Q: A glycine ends the target's chain, right in the site the antibody faces. What are the molecules involved?

A: The target is a rhodanese-related sulfurtransferase from Bacillales, possibly just one domain of it, and the binder is an antibody Fv. All structures and binding effects here are computed predictions, not experimental results.

Q: I'll number each chain sequentially and mark antibody residues VH or VL.

Target: MDILNWLEHWFHNNCNGDWEHCHGIRIGTLDNPGWCVEISLFETYLEDSPFRNVKIERSNDDWIHCTAEDNVFKGYGGVKNLEEILNIFRKWASG

Starting design: VH: EVQLVESGGGLVQPGRSLRLSCTTSGFKFNYRQLSWFRQAPGKGLEWVGFIEPEVVGATAEYAAFVKGRFTISRDDSRSIAYLQMTSLKPEDTAVYYCSRFNYGEEPKSYWGQGTLVTVSS VL: DILMTQTPLSLSVTPGQPASISCKSSQSLVTIDAIIDLYWYLQKPGQSPQLLIYEVSNRASGVPERFSGSGSGTDFTLKIRRVEAEDVGVYYCMQDTLLPKTFGQGTKVEIK

This is the structural model for those sequences.
């Protein structure tokens, strides 16, 4: 299953008429430039689940920083790192 | 305590079918991937496939050498994964393992003890 | 498929001496994924595989400090600083960067 299909299923499974209005998923851009991914874990099976922080810096344009603090998965990365951020979330969420 | 227990192995003739079970406990199986591996006697490890959790559609992926012959499924209400094997060949003779890799704060792999499948006339 | 090649395939070691196992991938593992999904497993005689090293160089919980992993690109190494009798078994590298997941052929470590 490709990563976007996987994310759509994960999102849909958490939709209950309320979660998607109060929490949900945000994907945006950074000034550096780069990507920001924020996924609320509140009221999901991932709430309070341990996450091993990821910090990878390969170059100015190729870097990843992921945490899951305060029940929000936060993934940041360079311009080409969006799919990699989402795959880090998938491995943790399904693994 | 996480436990994985394979069962259903045995002696079968080529061309026949066999279903293996992986009984799990000690984790929320319905949210987690489950993998199958195998090891032919005296040989190395091979990945057979995995199944995604039901919360993302329970889709499965397979190694090329088993695609079309093996099917991985799950029964989340019973916390069991299955490996349905059909059109068995002597080359499928192996110890079959189910396994989980936990990507949490302290990554760890969990393996069952394995179940032997022998495909022979 | 990414082919994983281990050398040597067999190794006899005097207790207390170092051991080194090489694992080479048929294509770079660095540029495919954010994390290098290169793992080392030990299968002791009569047992299921157990994780030693995850993501190239991180020791799994409970793994002694004498084990270390290193490498990048296509070349990866497992080192045992001082081999002990309990280290006997078959060592496998495995990549999980691209499906199918693939293992090296294994390196059998024995005590002289």
């Amino acid at each position: 299953m490709d990563i976007l299909n996987w994310l759509e299923h994960w999102f849909h499974n958490n939709c209950n008429g309320d979660w998607e209005h109060c929490h949900g998923i945000r994907i945006g851009t950074l000034d550096n430039p780069g990507w920001c991914v924020e996924i609320s874990l509140f009221e999901t099976y991932l709430e309070d689940s341990p996450f091993r922080n990821v910090k990878i810096e390969r170059s100015n344009d190729d870097w990843i920083h992921c945490t899951a603090e305060d029940n929000v998965f936060k993934g940041y990365g360079g311009v080409k790192n969006l799919e990699e951020i989402l795959n880090i979330f998938r491995k943790w969420a399904s693994g | 305590e996480v436990q994985l227990v394979e069962s259903g192995g045995g002696l079968v003739q080529p061309g026949r079918s066999l279903r293996l079970s992986c009984t799990t406990s000690g984790f929320k199986f319905n949210y987690r991937q489950l993998s199958w591996f195998r090891q032919a006697p005296g040989k190395g490890l091979e990945w057979v496939g995995f199944i995604e959790p039901e919360v993302v559609g329970a889709t499965a992926e397979y190694a090329a050498f088993v695609k079309g012959r093996f099917t991985i499924s799950r029964d989340d209400s019973r916390s069991i994964a299955y490996l349905q094997m059909t059109s068995l060949k002597p080359e499928d003779t192996a110890v079959y393992y189910c396994s989980r890799f936990n990507y949490g704060e302290e990554p760890k792999s969990y393996w069952g003890q394995g179940t032997l499948v022998t495909v022979s006339s | 498929d990414i082919l994983m090649t281990q050398t040597p395939l067999s190794l006899s070691v005097t207790p207390g001496q170092p051991a080194s196992i090489s694992c080479k991938s048929s294509q770079s593992l660095v540029t495919i994924d954010a994390i290098i999904d290169l793992y080392w497993y030990l299968q002791k005689p009569g047992q299921s595989p157990q994780l030693l090293i995850y993501e190239v160089s991180n020791r799994a919980s409970g793994v002694p400090e004498r084990f270390s992993g290193s490498g990048s690109g296509t070349d990866f190494t497992l080192k045992i600083r001082r081999v002990e009798a309990e280290d006997v078994g078959v060592y496998y590298c495995m990549q999980d960067t691209l499906l199918p997941k693939t293992f090296g052929q294994g390196t059998k470590v024995e005590i002289k």

VH Phe101, in CDR-H3, only grazes the target's Gly95. What does VH Phe101Met do?

A: Predicted binding stays about the same. Methionine also just brushes Gly95. Elsewhere, VL Glu55 gains a salt bridge with the target's Lys91, while VH contacts with its Met1 disappear. The starting sequence remains the working design.

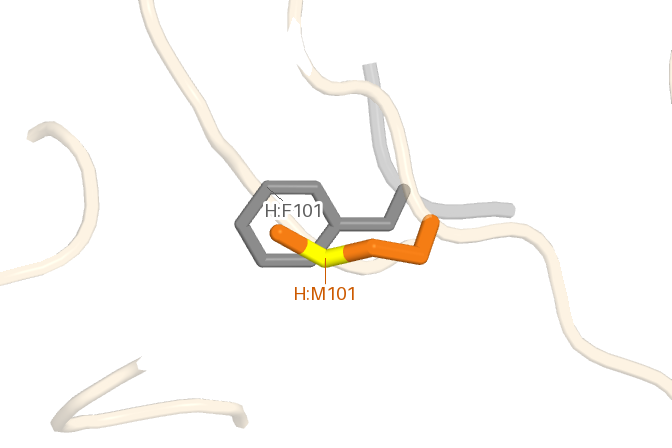
VH Phe101Met, with the old side chain gray and the new one orange; target residues, blue in these close-ups, are too distant to appear here. These views use one predicted model apiece and draw its polar contacts as dashes; a bond that most other predictions lack is treated as absent in the text.

Q: The next candidate combines VH Tyr31Gly, VH Glu52Phe and VL Ala34Val. Tyr31 rests against the target's Tyr45, and Glu52 forms a salt bridge with its Arg90. Ala34 lies against the target's Ile64 and Glu84, with backbone hydrogen bonds to Arg58 and Glu84. What happens?

A: The combination is predicted to weaken binding greatly and is dropped. No reliable pose emerges. Losing both an aromatic contact and a charge pair could be costly, but the replacements cannot be judged separately.

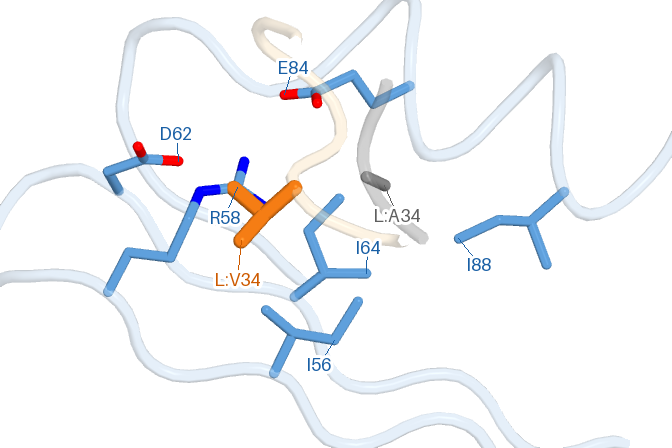
VL Ala34Val, overlaid on the earlier pose, near the target's Arg58, Ile64 and Glu84.

Q: VH Arg100, in CDR-H3, hydrogen-bonds to the backbone of the target's Gly95. How does VH Arg100Leu fare?

A: This replacement alone is predicted to weaken binding sharply, so arginine stays. The new pose is uncertain, but leucine's side chain cannot donate a hydrogen bond, which suggests the target's chain end needs a polar, perhaps positive, partner.

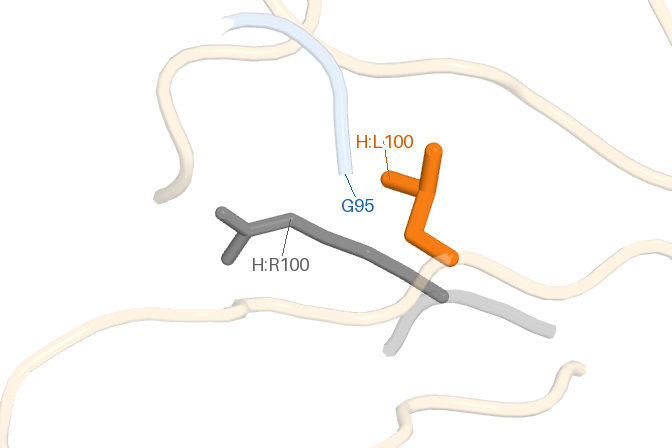
VH Arg100Leu beside the target's Gly95.

Q: What about VH Tyr31Leu, VH Val55Ile and VL Tyr54Gly together? Tyr31 touches the target's Tyr45, Val55 touches its Asn13, and the framework residue Tyr54 packs against and hydrogen-bonds to its Arg52.

A: They are predicted to weaken binding by a wide margin, and none is kept. Without a dependable pose, the cause is unclear, though both tyrosine rings are gone and glycine offers Arg52 no side chain at all.

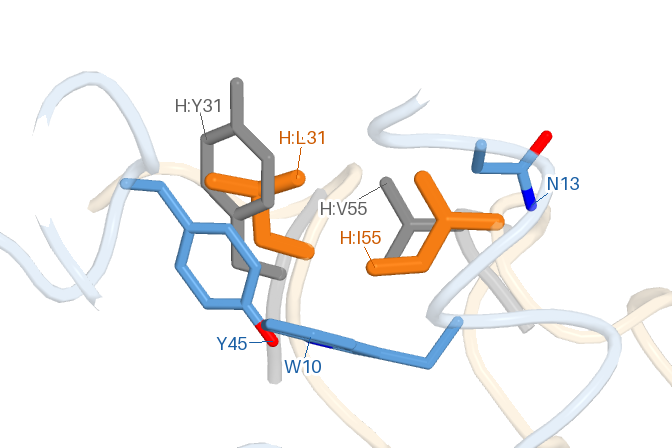
VH Val55Ile and VH Tyr31Leu with the target's Trp10, Asn13 and Tyr45.

Q: VL Asn58, in CDR-L2, has no consistent contact with the target. Does VL Asn58Ser matter?

A: Predicted binding hardly moves. Serine makes no lasting contact either, and although some CDR-L1 contacts slip, this position seems peripheral. The working design is unchanged.

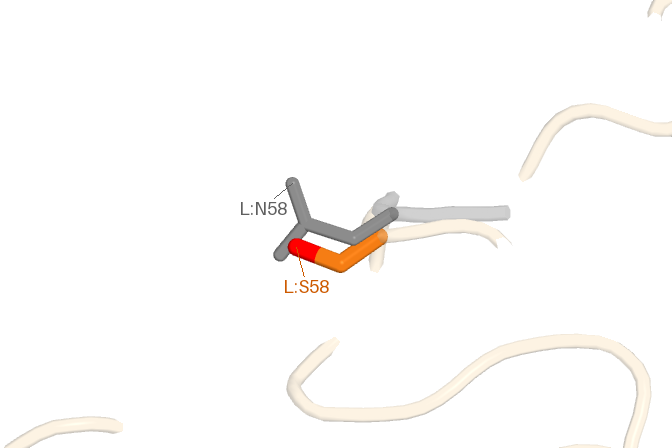
VL Asn58Ser, with the old binder overlaid on the new pose and no target residue near enough to draw.

Q: VL Asp37, in CDR-L1, forms a salt bridge with the target's Lys91. What comes of VL Asp37Gln?

A: It is predicted to leave binding much as it was, and it is not adopted. Glutamine hydrogen-bonds to the same lysine, so a neutral acceptor apparently can stand in for the charge.

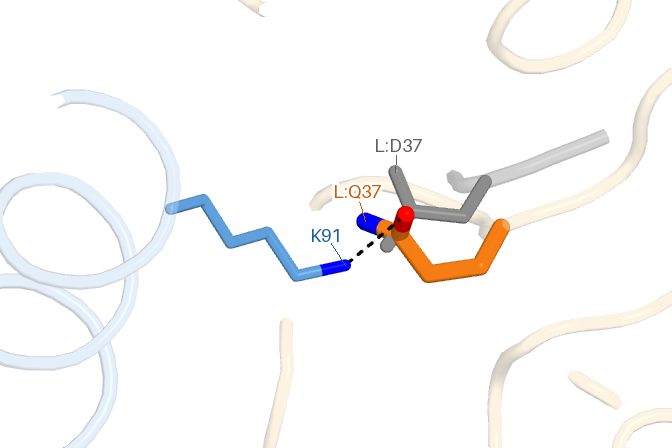
VL Asp37Gln next to the target's Lys91.

Q: VH Val56, in CDR-H2, nestles against Trp6, His9 and Trp10 on a target helix. And VH Val56Tyr?

A: Tyrosine is predicted to weaken binding, so valine stays. No trustworthy pose shows why, but a large, rigid ring may fit poorly among the target's own rings.

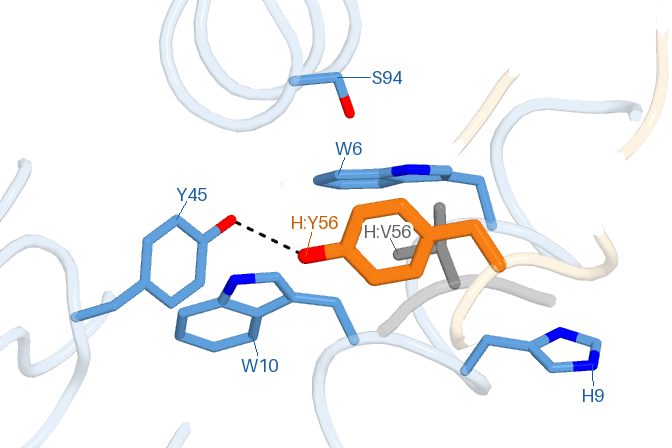
VH Val56Tyr with the target's Trp6, His9 and Trp10.

Q: Another candidate has VH Tyr31Phe, VH Arg32Leu and VL Tyr54Arg. The tyrosines meet the target's Tyr45 and Arg52 respectively, while VH Arg32 hydrogen-bonds to the backbone of its Trp92, Ala93 and Gly95. What is the result?

A: The set is predicted to weaken binding severely and is discarded. Its pose is unresolved. Leucine cannot supply arginine's hydrogen bonds to the helix end, and the new VL arginine could repel the target's Arg52. Either or both might contribute.

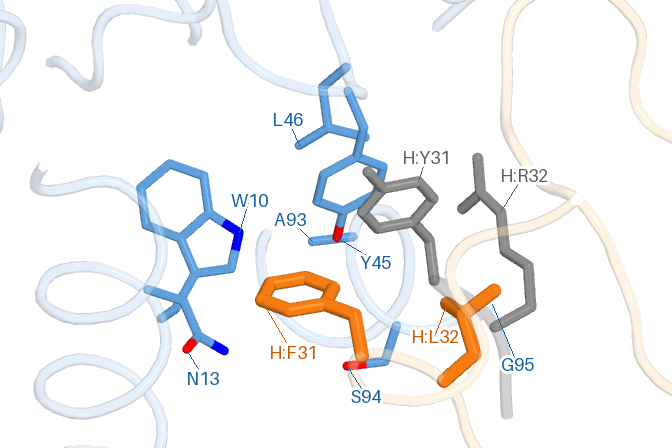
VH Arg32Leu and VH Tyr31Phe near the target's Tyr45, Ala93, Ser94 and Gly95.

Q: Suppose VH Tyr31Phe comes with VH Tyr103Leu and VL Tyr54Asn instead. Tyr103, in CDR-H3, lies against the target's Lys91 and Gly95, and the other tyrosines still touch its Tyr45 and Arg52.

A: That is predicted to weaken binding too, though less drastically, and the working design stands. Again no pose is convincing. Lost ring surface or lost hydroxyl groups could explain it, but no single replacement is isolated.

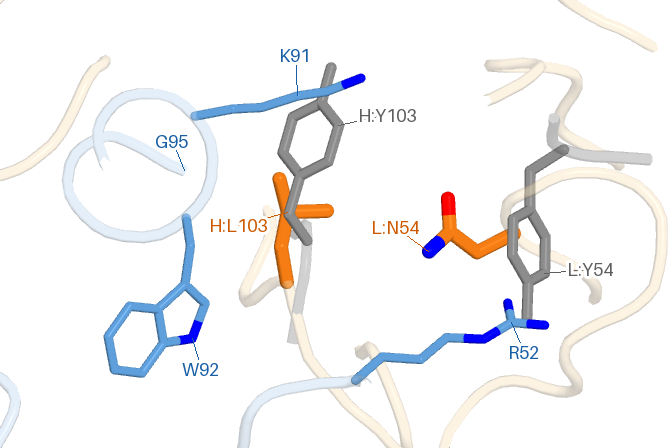
VH Tyr103Leu and VL Tyr54Asn with the target's Arg52, Lys91, Trp92 and Gly95.

Q: Back at VH Phe101, with its glancing contact to the target's Gly95, what does VH Phe101Ile do?

A: Isoleucine is predicted to strengthen binding and enters the working design. It still scarcely reaches Gly95. VL Glu55 gains a salt bridge with the target's Lys91, but that also appears with methionine, and some other contacts are lost. The contacts therefore don't explain the gain; the branched side chain may help shape CDR-H3.

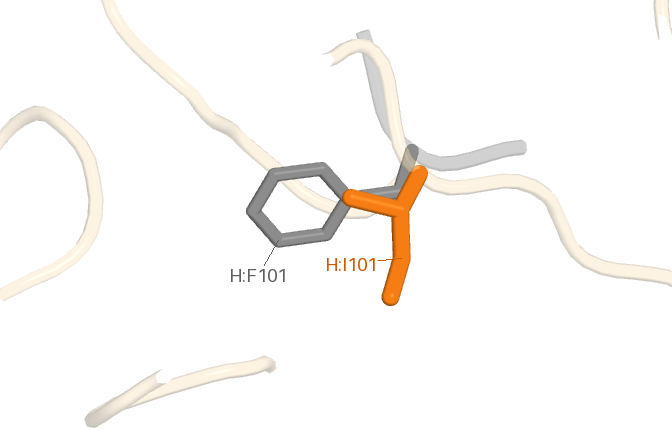
VH Phe101Ile, with no target residue close enough to show.

Q: VH Val55, in CDR-H2, sits against the target's Asn13. How about VH Val55Met?

A: It is predicted to strengthen binding and is carried forward. Methionine keeps Asn13 and also reaches the target's Trp10 and Tyr45. Its long, flexible side chain probably fills space beside those rings that valine leaves empty. The earlier isoleucine came with other replacements, so it offers no clean comparison.

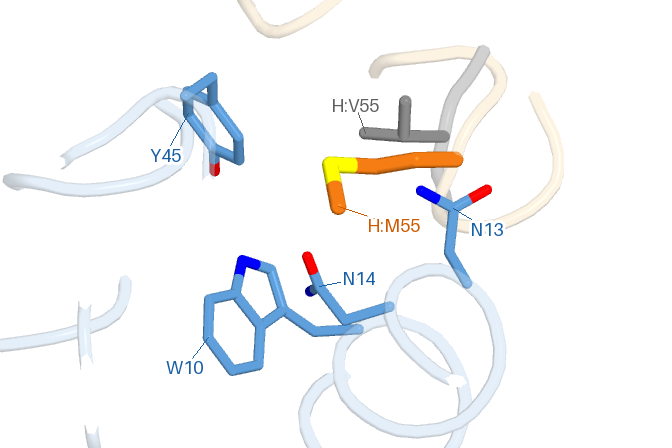
VH Val55Met among the target's Trp10, Asn13, Asn14 and Tyr45.

Q: VH Tyr103 covers the target's Lys91 and Gly95. What happens with VH Tyr103Asp?

A: Aspartate is predicted to weaken binding substantially, so tyrosine stays. The aspartate still touches both residues and even forms a salt bridge with the target's Arg52, as does VL Glu55. However, VH Pro53 loses the target's Ser94, and VH Met55 loses its Trp10. A broad ring probably covers this surface better than a small charged group that is costly to strip of water.

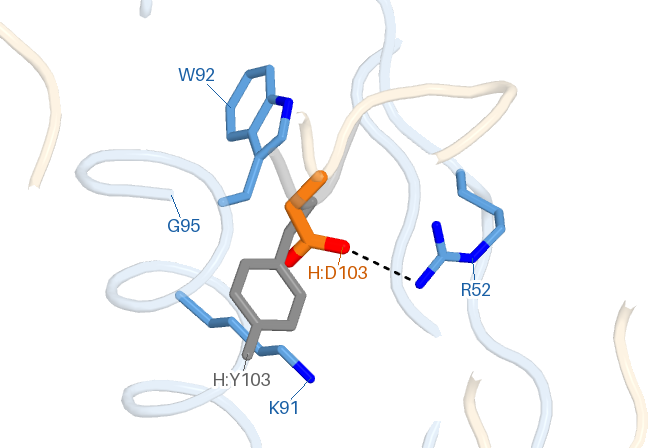
VH Tyr103Asp with the target's Arg52, Lys91, Trp92 and Gly95.

Q: In the working design, VH Val56 now touches the target's Met1, Trp6 and His9. What does VH Val56Met bring?

A: No clear change in binding is predicted, and valine is retained. Methionine adds the target's Trp10, while VH Pro53 loses Ser94. A flexible side chain seems to be accommodated here more readily than tyrosine, without any net benefit.

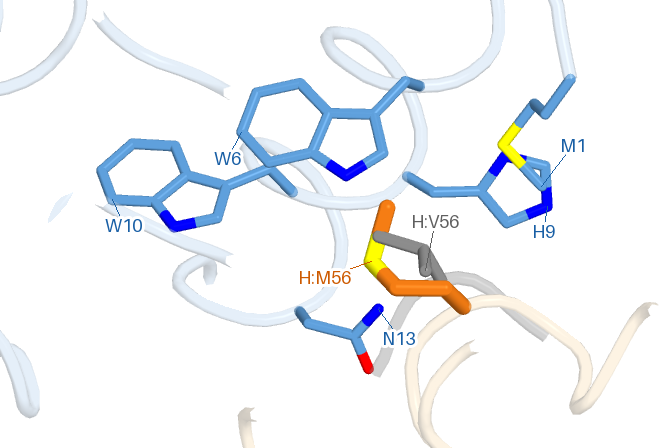
VH Val56Met beside the target's Met1, Trp6, His9 and Trp10.

Q: Consider VH Gly57Leu, VH Pro107Ile and VL Ile35Val together. Gly57 only skims the target's His9, and Pro107 now just grazes its Arg52. Ile35 packs against the target's Ile56 and Ile88 and has a backbone hydrogen bond to Glu84.

A: Together they are predicted to strengthen binding, and all join the working design. Leucine settles against His9, isoleucine against Arg52, and valine against Glu84. VH Glu105 gains contact with the target's Pro50 and a backbone hydrogen bond to Arg52. Meanwhile, VL Asp33 no longer sits near the like-charged Glu84, though VL Ala34 and VL Tyr54 lose hydrogen bonds. Fuller packing and less repulsion may both help, but the credit cannot be divided.

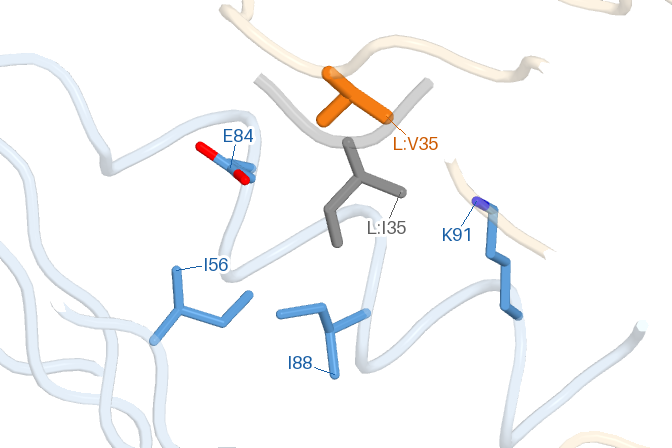
VL Ile35Val near the target's Ile56, Glu84, Ile88 and Lys91.

Q: VL Ala34 now makes only faint contact with the target's Glu84. What about VL Ala34Leu?

A: Predicted binding is essentially level, so alanine stays. Leucine merely brushes the target's Arg58 and Glu84, and VL Asp33 loses a hydrogen bond to its Asn87. The added bulk apparently finds no pocket.

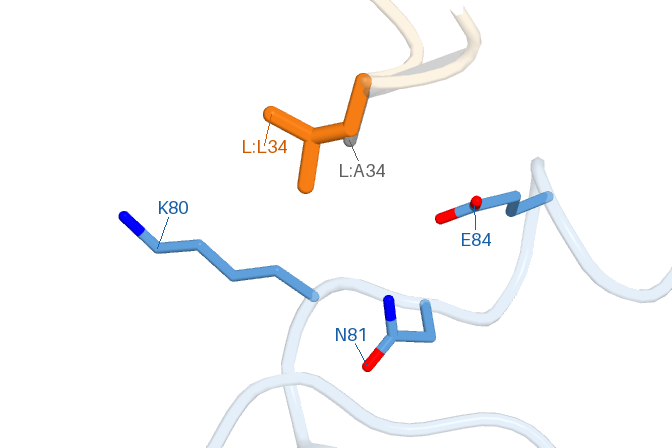
VL Ala34Leu with the target's Lys80, Asn81 and Glu84.

Q: VL Asp37 still pairs with the target's Lys91. How does VL Asp37Glu compare?

A: It is predicted to make little difference and is not kept. Glutamate preserves the salt bridge, while VL Asp33 again loses its bond to the target's Asn87. The flexible lysine can probably meet either side-chain length.

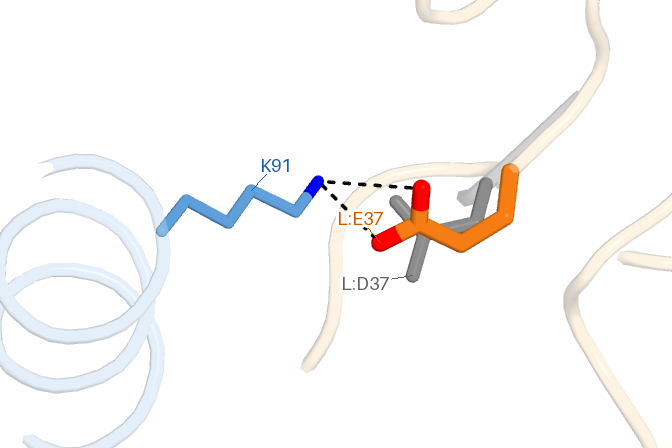
VL Asp37Glu facing the target's Lys91.

Q: Which design comes out best overall?

A: The one carrying VH Val55Met, VH Gly57Leu, VH Phe101Ile, VH Pro107Ile and VL Ile35Val. Together these are predicted to strengthen binding greatly over the start, although confidence in the modelled interface is only moderate.

Final design: VH: EVQLVESGGGLVQPGRSLRLSCTTSGFKFNYRQLSWFRQAPGKGLEWVGFIEPEMVLATAEYAAFVKGRFTISRDDSRSIAYLQMTSLKPEDTAVYYCSRINYGEEIKSYWGQGTLVTVSS VL: DILMTQTPLSLSVTPGQPASISCKSSQSLVTIDAVIDLYWYLQKPGQSPQLLIYEVSNRASGVPERFSGSGSGTDFTLKIRRVEAEDVGVYYCMQDTLLPKTFGQGTKVEIK

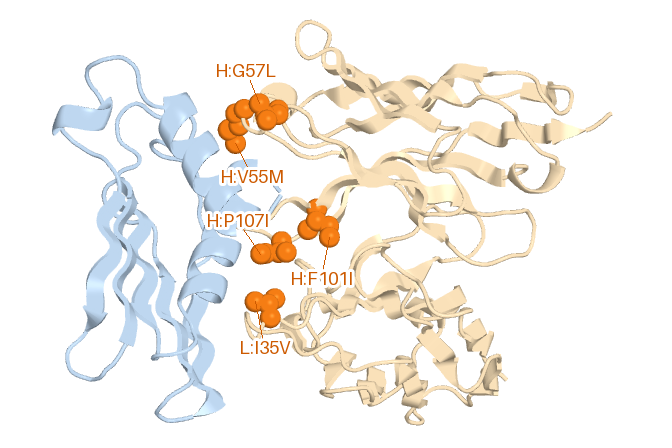
The final complex, with the target pale blue, the binder pale orange and the side chains that differ from the start as orange spheres.

Q: So what does this target want from a binder?

A: The predictions favor hydrogen-bond donors at the target's chain end, Trp92 to Gly95. VH Arg100 has the clearest support, and VH Arg32 plays a similar role. They also favor a ring at VH 103 over the target's Lys91 and Gly95, and a polar acceptor, charged or neutral, at VL 37 for that lysine.

Along the target's first helix, they favor nonpolar side chains: methionine at VH 55, and valine or methionine at VH 56. Isoleucine is preferred at VH 101, for unclear reasons. VH Leu57, VH Ile107 and VL Val35 are supported only as a group. VH Tyr31, VH Glu52 and VL Tyr54 look prudent to keep, though none is tested alone.

The predictions argue against leucine at VH 100, tyrosine at VH 56, and trading the ring at VH 103 for aspartate, even when that creates a salt bridge.